Interviewer: What surface does this 65-residue minibinder cover?

Designer: A patch of strands and adjoining loops on an AMIN-like domain-containing protein from Sporichthya. Every structure and outcome we discuss is a model's prediction, not an experimental measurement.

Interviewer: The target's sequence is: MPTTAARRRLAGLLTAVSLVAAGGLATEAVAAPAAPPSDTSPKVKTRNPSKIPRVVDARFGKHAQFDRVVFDLTGKASGYNVRYVSTLRQCGTGNKVTIPGKKFLSITLEPAQAHDNRGRDVYRGPGQNSTANPKLPTLRSMRMLCDFEGQVVFGLGLKRKAGFRVGTLSNPTRIYVDVAH

The starting binder is: MIDYEKLTKEEKKEFLKQLKRVIKLLFKIAQLLNDDTKEGKEIKKAFKEMYKIYKEIKKAEEENQ

In silico complex, binder last:
């Protein structure tokens, strides 16, 4: 399994490849940076894939006007529920989870699981016992809070209550969350 | 729990299904609340009580294997 440092380099490479792919000619190479998201309201998408997706990694990227976290999934995409919350909590105990940040997003991927059918961990990112600290302009930290009964939950610690957006990519299946600088 | 053990096999399955749903809902609600408010304290308490019941059932099932 790749180390945390290898995952950051991989996420950085993926981000760089996306920017470079726009840059074949001067006009195409000068693709305008994506605008930062401004909306802070909840983002919800319901999906019912025939096989439960597995969350296998989480990667970070700094962009010109936003920070991105990308969740790698197997198969088809899950649904999601992403919103600001007052308190991040670990689902085994209900106890508050403290991570670096001033404002907190809760990211629920559902249906999803971060383990195989034998209960073995398939998620290569920082799990429920560790906090990732990418220290990006807005995205300060992330922690997995839950992998319980078809939902996988992550908490993001942010510098401020930034606008955010959520999207889905395919080939391979990914769900991303962008938070404005 | 004593009353759970009196359920039929199908009733046990349905009880666990619904208990898991309640636990997931309480977790989502609890994240919207602070621990120092009356509502936050009560929702957290309800979550912990339902999760305790779930854990007791799973422990009893492991001991019967």
């Amino acid at each position: 399994m790749p180390t945390t440092a290898a995952r950051r380099r991989l996420a950085g490479l993926l981000t760089a490849v996306s920017l470079v792919a726009a840059g074949g000619l001067a006009t195409e190479a000068v693709a305008a940076p994506a605008a930062p998201p401004s909306d802070t309201s909840p983002k919800v998408k319901t999906r019912n894939p025939s096989k439960i997706p597995r969350v296998v990694d989480a990667r970070f990227g700094k962009h010109a006007q936003f920070d991105r976290v990308v969740f790698d999934l197997t198969g088809k995409a899950s649904g999601y529920n992403v919103r600001y919350v007052s308190t991040l909590r670990q689902c085994g105990t209900g106890n508050k989870v403290t991570i670096p940040g001033k404002k907190f997003l809760s990211i629920t991927l559902e249906p999803a699981q971060a383990h195989d059918n034998r209960g073995r961990d398939v998620y290569r990112g920082p799990g429920q016992n560790s906090t990732a600290n990418p220290k990006l302009p807005t995205l300060r930290s992330m922690r997995m809070l839950c992998d319980f009964e078809g939902q996988v939950v992550f908490g993001l610690g942010l510098k401020r209550k930034a606008g955010f957006r959520v999207g889905t990519l395919s080939n391979p299946t990914r769900i991303y969350v962008d938070v404005a600088h | 729990m004593i009353d759970y053990e009196k359920l039929t096999k199908e009733e046990k399955k349905e009880f666990l299904k619904q208990l898991k749903r309640v636990i997931k809902l309480l977790f989502k609600i609890a994240q919207l609340l602070n621990d120092d408010t009356k509502e936050g304290k009560e929702i957290k308490k309800a979550f912990k009580e339902m999760y305790k019941i779930y854990k007791e059932i799973k422990k009893a099932e492991e001991e019967n294997q």

How do they meet?

Designer: The binder's second and third helices, and the loop between them, cover the target's stretch from Val85 to Asn95 and its Phe148 and Glu149. Each candidate is compared with the parent, the best design so far.

Interviewer: Do tyrosine in place of the binder's Phe27 and methionine in place of Gln31 strengthen or weaken the complex?

Designer: They strengthen it, in the prediction. Both sit in helix 2. Tyr27 keeps phenylalanine's contacts with the target's Arg89, Cys91 and Val153, reaches Cys146 and hydrogen-bonds to Arg89's backbone. Met31 trades glutamine's side-chain hydrogen bonds for packing, while retaining backbone bonds to the target's Ser86 and Thr87. Either could account for the gain, and both carry forward.

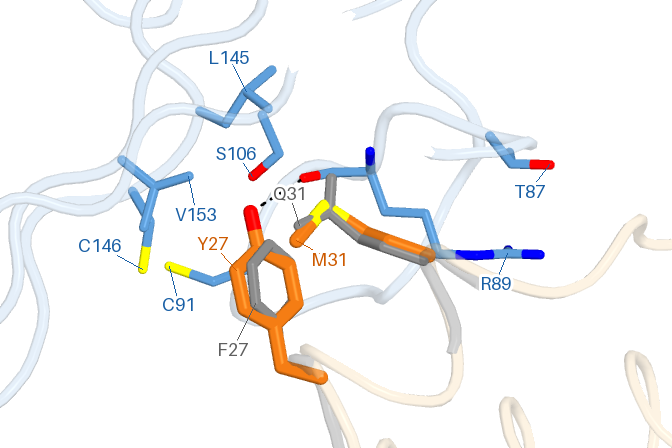
Methionine at 31 and tyrosine at 27 near the target's Arg89 and Cys91, with old side chains gray, new ones orange and target residues blue. Throughout, dashed lines are the polar contacts of just the one model drawn; only those that persist from model to model count as bonds in the text.

Interviewer: Do asparagine in place of Lys24 and isoleucine in place of Lys48 hurt binding?

Designer: Yes, predicted binding falls sharply. Lys24, in helix 2, forms a salt bridge with the target's Glu110 and hydrogen-bonds to Glu149's backbone. Shorter, neutral asparagine only bonds to the target's Gln151. In helix 3, position 48 touches the target's Thr93 either way, so I suspect losing Lys24.

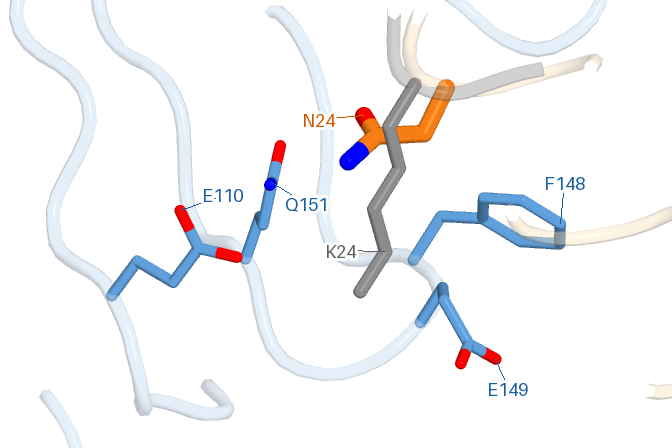
Asparagine at 24 near the target's Glu110, Glu149 and Gln151.

Interviewer: Does valine in place of both Lys24 and Met31 help or hurt?

Designer: It hurts badly, by the prediction. Val24 rests against the target's Phe148 and Glu149 but cannot form the salt bridge. Val31 only grazes the target's Val85, and backbone bonds to Ser86 and Thr87 disappear. Both positions seem to need more reach.

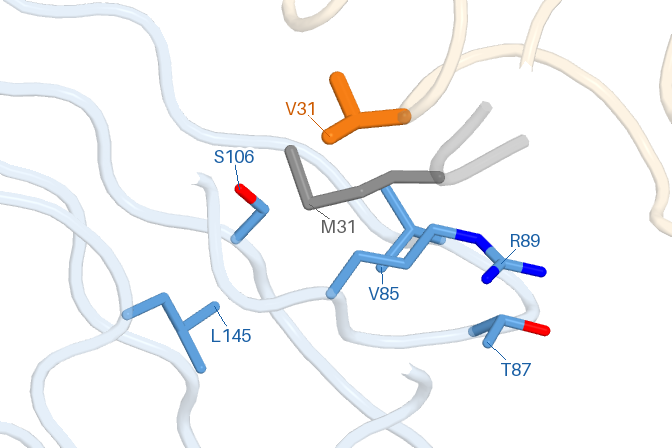
Valine at 31 near the target's Val85, Thr87 and Arg89.

Interviewer: Suppose I order glutamine in place of Lys24 with lysine in place of Phe47. Better or worse than the parent?

Designer: Much worse, computationally, with no reliable placement on the target. Glutamine removes the charge facing Glu110, while lysine replaces a helix 3 ring lying along the target's Cys91 to Gly94. Either loss could matter.

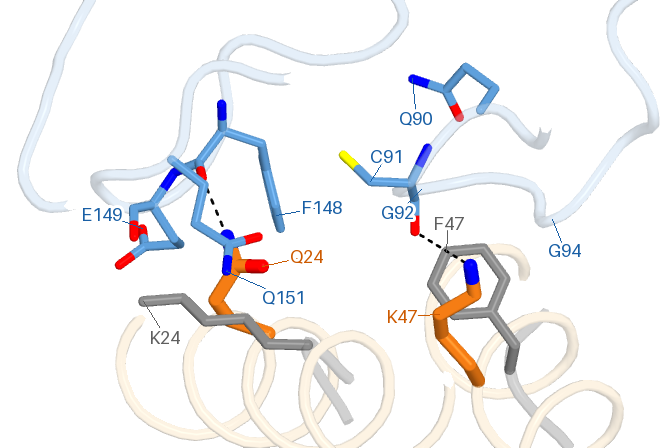
Glutamine at 24 and lysine at 47 near the target's Gly92 and Glu149.

Interviewer: Do leucine in place of Ile23 and asparagine in place of Tyr27 strengthen or weaken the complex?

Designer: They greatly weaken the predicted complex, leaving its arrangement uncertain. In the parent, Ile23 of helix 2 touches the target's Phe148. Leucine stays hydrophobic, so shrinking Tyr27 to a small polar residue looks the likelier cause.

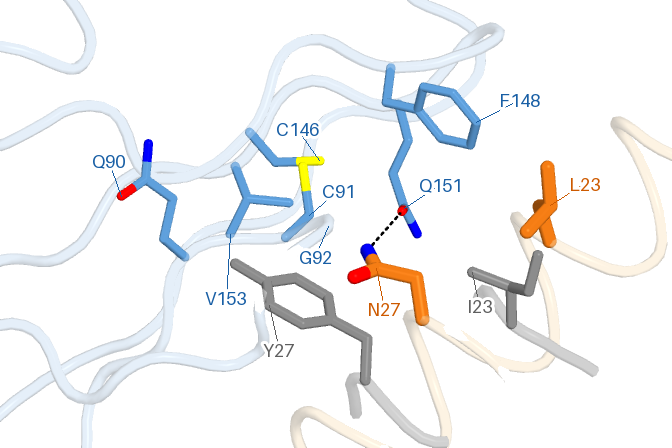
Asparagine at 27 and leucine at 23 near the target's Cys91 and Phe148.

Interviewer: Do valine in place of Tyr27 and aspartate in place of Asn34 hurt?

Designer: Yes, heavily: the prediction finds no convincing fit. Valine probably cannot span the surface tyrosine covers. The loop residue Asn34 hydrogen-bonds to the target's Thr87, and aspartate lacks its donor group, which may also contribute.

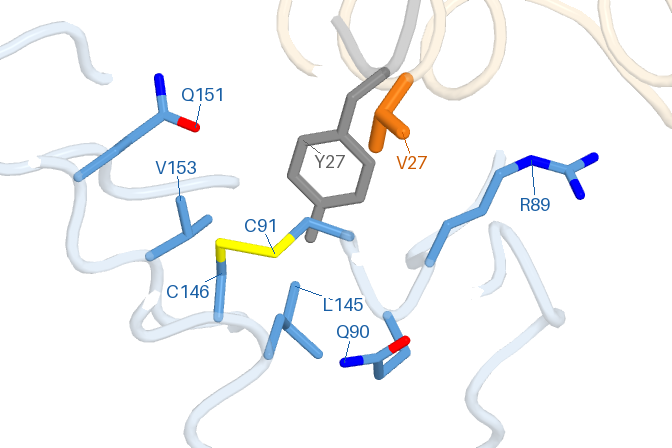
Valine at 27 near the target's Arg89, Cys91 and Val153.

Interviewer: Do tyrosine in place of Asp35 and leucine in place of Lys44 help or hurt?

Designer: They hurt predicted binding. Leucine removes a positive charge in helix 3 close to the target's Arg89, but loses a hydrogen bond to Asn95. Tyrosine gives up the loop's salt bridge to Arg89. Both new residues lean on that arginine, apparently without making up for the lost polar contacts.

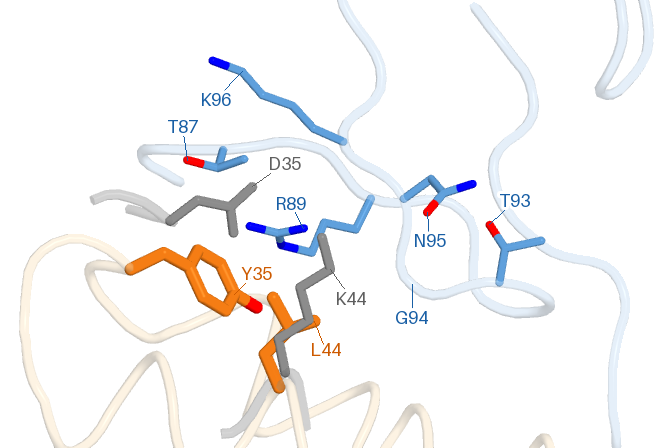
Leucine at 44 and tyrosine at 35 near the target's Arg89 and Asn95.

Interviewer: Would proline in place of Leu33 with asparagine in place of Lys44 bind better or worse?

Designer: Far worse, in the model. Asn44 hydrogen-bonds to the target's Arg89 instead of Asn95. But Leu33's backbone bonds to Thr87 and Arg89 vanish, and Pro33 just brushes the target's Ser86. Proline lacks a backbone NH and restricts the loop, a plausible explanation.

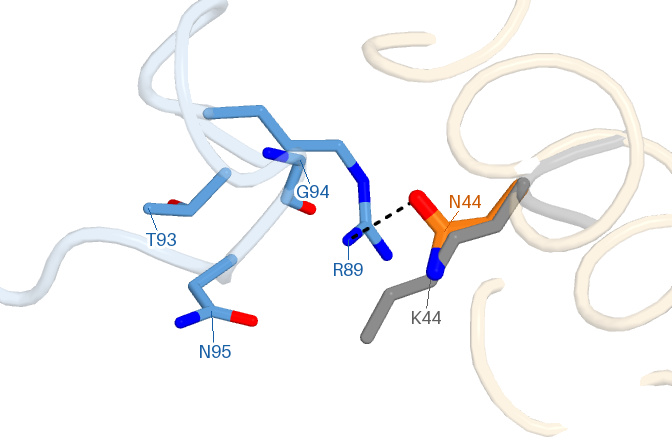
Asparagine at 44 near the target's Arg89 and Asn95.

Interviewer: Do isoleucine in place of Leu33 and leucine in place of Asn34 strengthen or weaken the complex?

Designer: They weaken it severely, with no dependable arrangement predicted. Leucine cannot reproduce asparagine's side-chain bond to the target's Thr87, and isoleucine's branching near the backbone may reshape the loop.

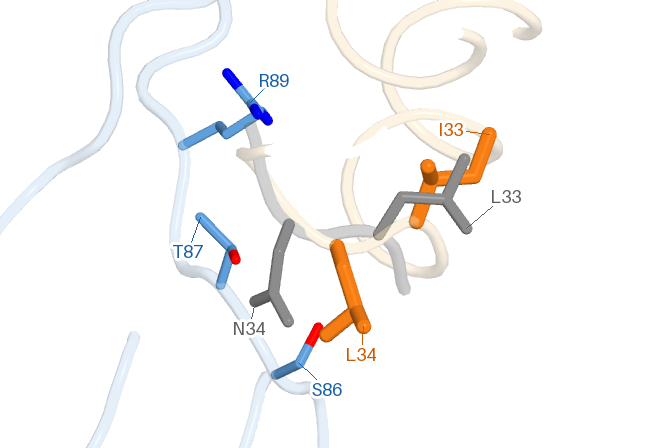
Isoleucine at 33 and leucine at 34 near the target's Ser86, Thr87 and Arg89.

Interviewer: Do tryptophan in place of Tyr27 and glutamate in place of Asp35 hurt?

Designer: Yes, a great deal; the model cannot place the binder with confidence. Tryptophan may be too bulky beside the target's Arg89 and Cys91. Glutamate keeps the negative charge, though its length could disturb the loop.

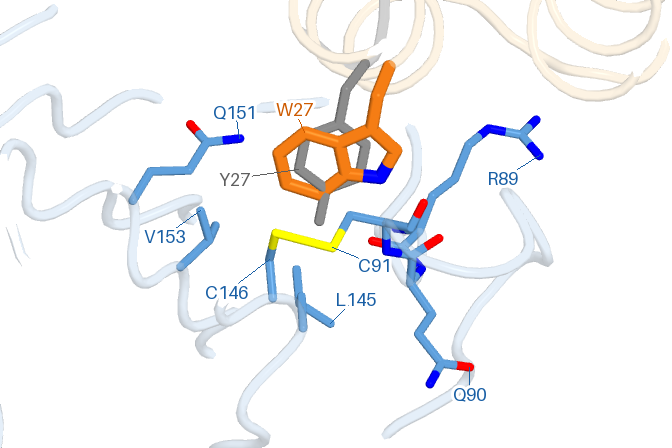
Tryptophan at 27 near the target's Arg89, Cys91 and Cys146.

Interviewer: Does glutamate in place of Ala30 help or hurt?

Designer: It alone hurts the prediction badly, leaving no trustworthy complex. Ala30, in helix 2, nestles against the target's Arg89 and bonds to it through the backbone. Opposite charges sound attractive, but there is probably too little room.

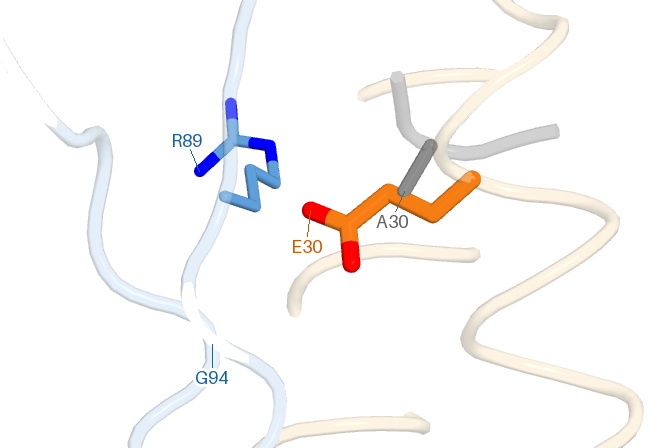
Glutamate at 30 near the target's Arg89 and Gly94.

Interviewer: Is aspartate in place of Lys20 with tyrosine in place of Phe47 a better or worse order?

Designer: Much worse by prediction, with the placement unresolved. Lys20, in helix 2, forms a salt bridge with the target's Glu149, which aspartate would likely repel. Tyrosine adds a hydroxyl by the target's Gly92, but this pair cannot reveal its separate effect.

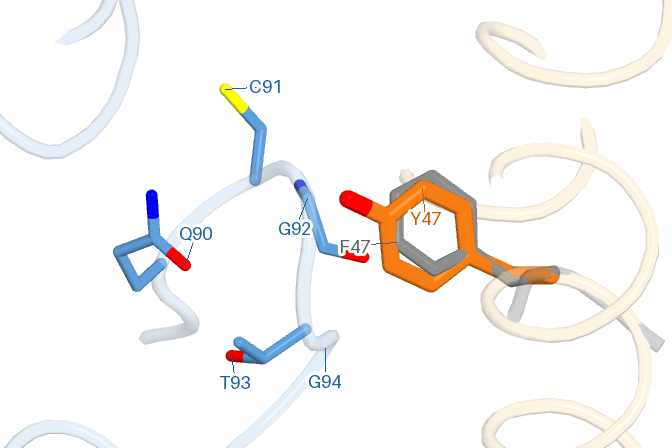
Tyrosine at 47, laid onto the parent's pose, near the target's Cys91 to Gly94.

Interviewer: Does isoleucine in place of Lys20 strengthen or weaken the complex?

Designer: It strengthens the predicted complex greatly and becomes the parent. Ile20 still touches the target's Glu149, without the salt bridge, and the binder's Phe47 loses touch with Gly92. Those contacts don't explain the gain, but that salt bridge appears dispensable.

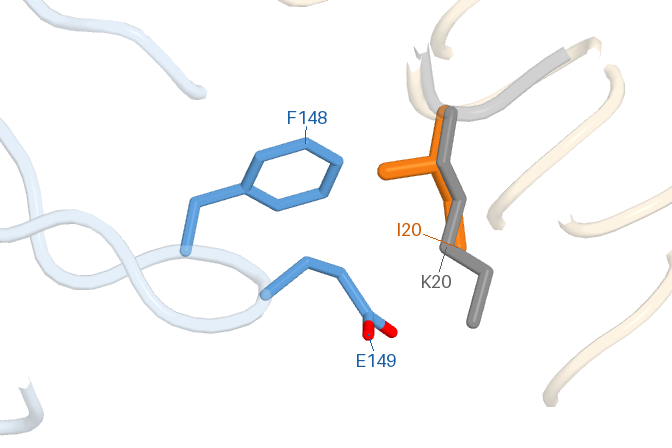
Isoleucine at 20 near the target's Phe148 and Glu149.

Interviewer: Do phenylalanine in place of Tyr27 and threonine in place of Tyr54 hurt?

Designer: Yes, severely, and no clear fit is predicted. Tyr54, in helix 3, covers the target's Phe148 and hydrogen-bonds to Glu149; threonine is probably too short. Phenylalanine loses tyrosine's hydroxyl, but the starting design docks with it, so I suspect position 54 more.

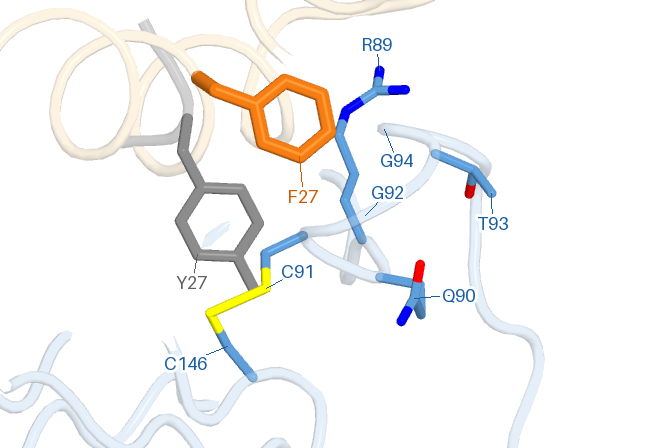
Phenylalanine at 27, laid onto the parent's pose, near the target's Arg89 and Cys91.

Interviewer: Do aspartate in place of Met31 and glutamate in place of Asp35 help or hurt?

Designer: They hurt predicted binding substantially. Glu35 preserves the salt bridge to the target's Arg89. Asp31 bonds to Ser86 but loses methionine's contacts with the target's Thr87, Arg89 and Ser106. As with valine, a short side chain seems unsuitable.

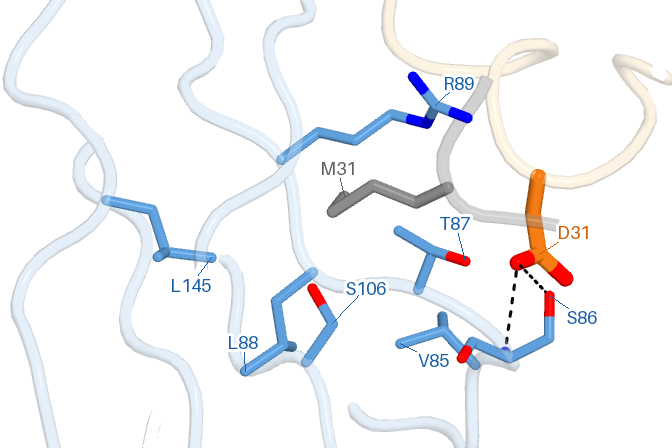
Aspartate at 31 near the target's Val85, Ser86 and Arg89.

Interviewer: Should I expect better or worse binding with leucine in place of Ile20 and glycine in place of Lys28?

Designer: Expect far worse. The binder docks differently, with Leu20 against the target's Phe148 and Glu149, and Gly28's backbone bonded to Gln90. Lys28 has no consistent target contact in the parent, but glycine may destabilize helix 2.

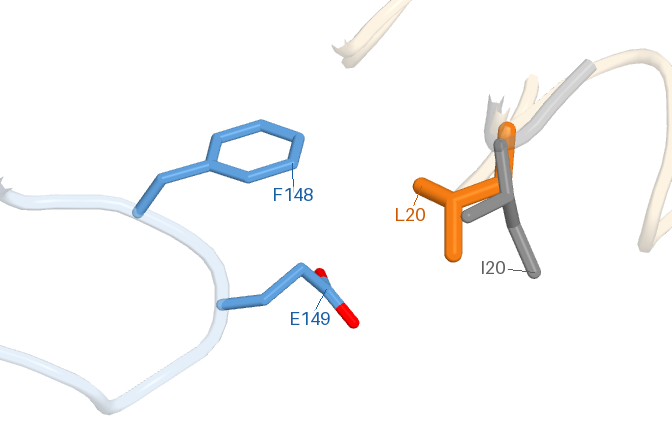
Leucine at 20 near the target's Phe148 and Glu149, with the parent laid onto the new pose.

Interviewer: Do methionine in place of Lys28 and tyrosine in place of Phe47 strengthen or weaken the complex?

Designer: They strengthen it, as modelled, and both are kept. Met28 reaches the target's Arg83, which lysine's charge may disfavor. Tyr47 hydrogen-bonds to Gly92's backbone, though some contacts around the target's Cys91 and Arg89 fade. Neither earns sole credit, but tolerating Tyr47 here points toward Asp20 in the earlier pairing.

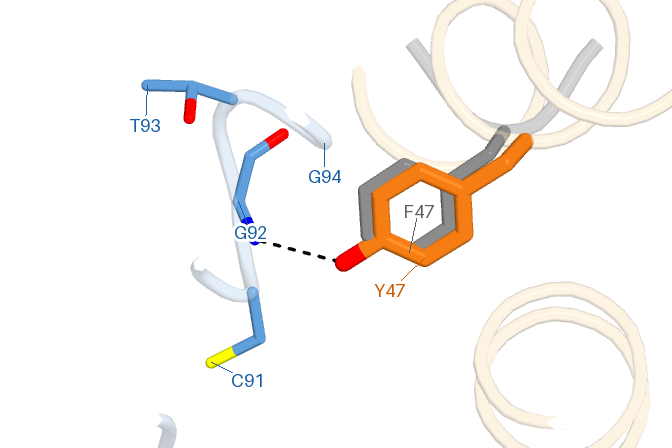
Tyrosine at 47 near the target's Cys91 to Gly94.

Interviewer: Which design is best overall?

Designer: That candidate, with Ile20, Tyr27, Met28, Met31 and Tyr47. It is predicted to bind far better than the start, with a confidently modelled interface.

Its sequence is: MIDYEKLTKEEKKEFLKQLIRVIKLLYMIAMLLNDDTKEGKEIKKAYKEMYKIYKEIKKAEEENQ

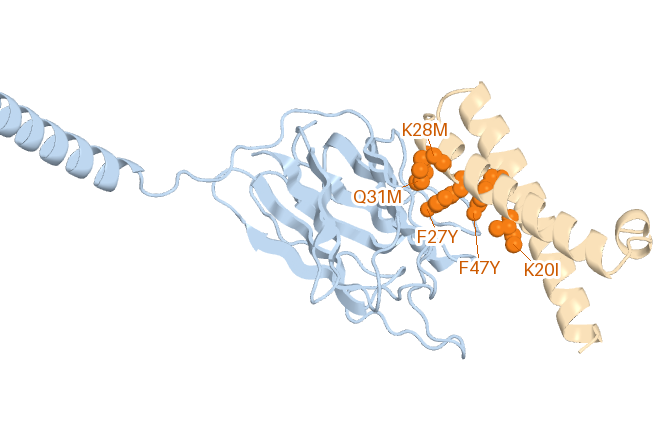
The final complex, with the target pale blue, the binder pale orange and side chains that differ from the start as orange spheres.

Interviewer: What does this target want from a binder?

Designer: Around its Arg89, the predictions favor tyrosine at binder position 27, small alanine at 30, long methionine at 31, and a loop retaining Leu33, Asn34 and an acid at 35. Near the target's Glu110, Phe148 and Glu149, they favor Lys24, Ile20 and aromatic Tyr54. Met28 facing the target's Arg83 and Tyr47 facing its Gly92 are favored together.

They argue against shortening 24, 27, 31 or 54, enlarging 27 or 30, and using aspartate at 20, glycine at 28 or proline at 33. Only the mutations to Ile20 and Glu30 appear alone, so the other preferences are inferences from pairs.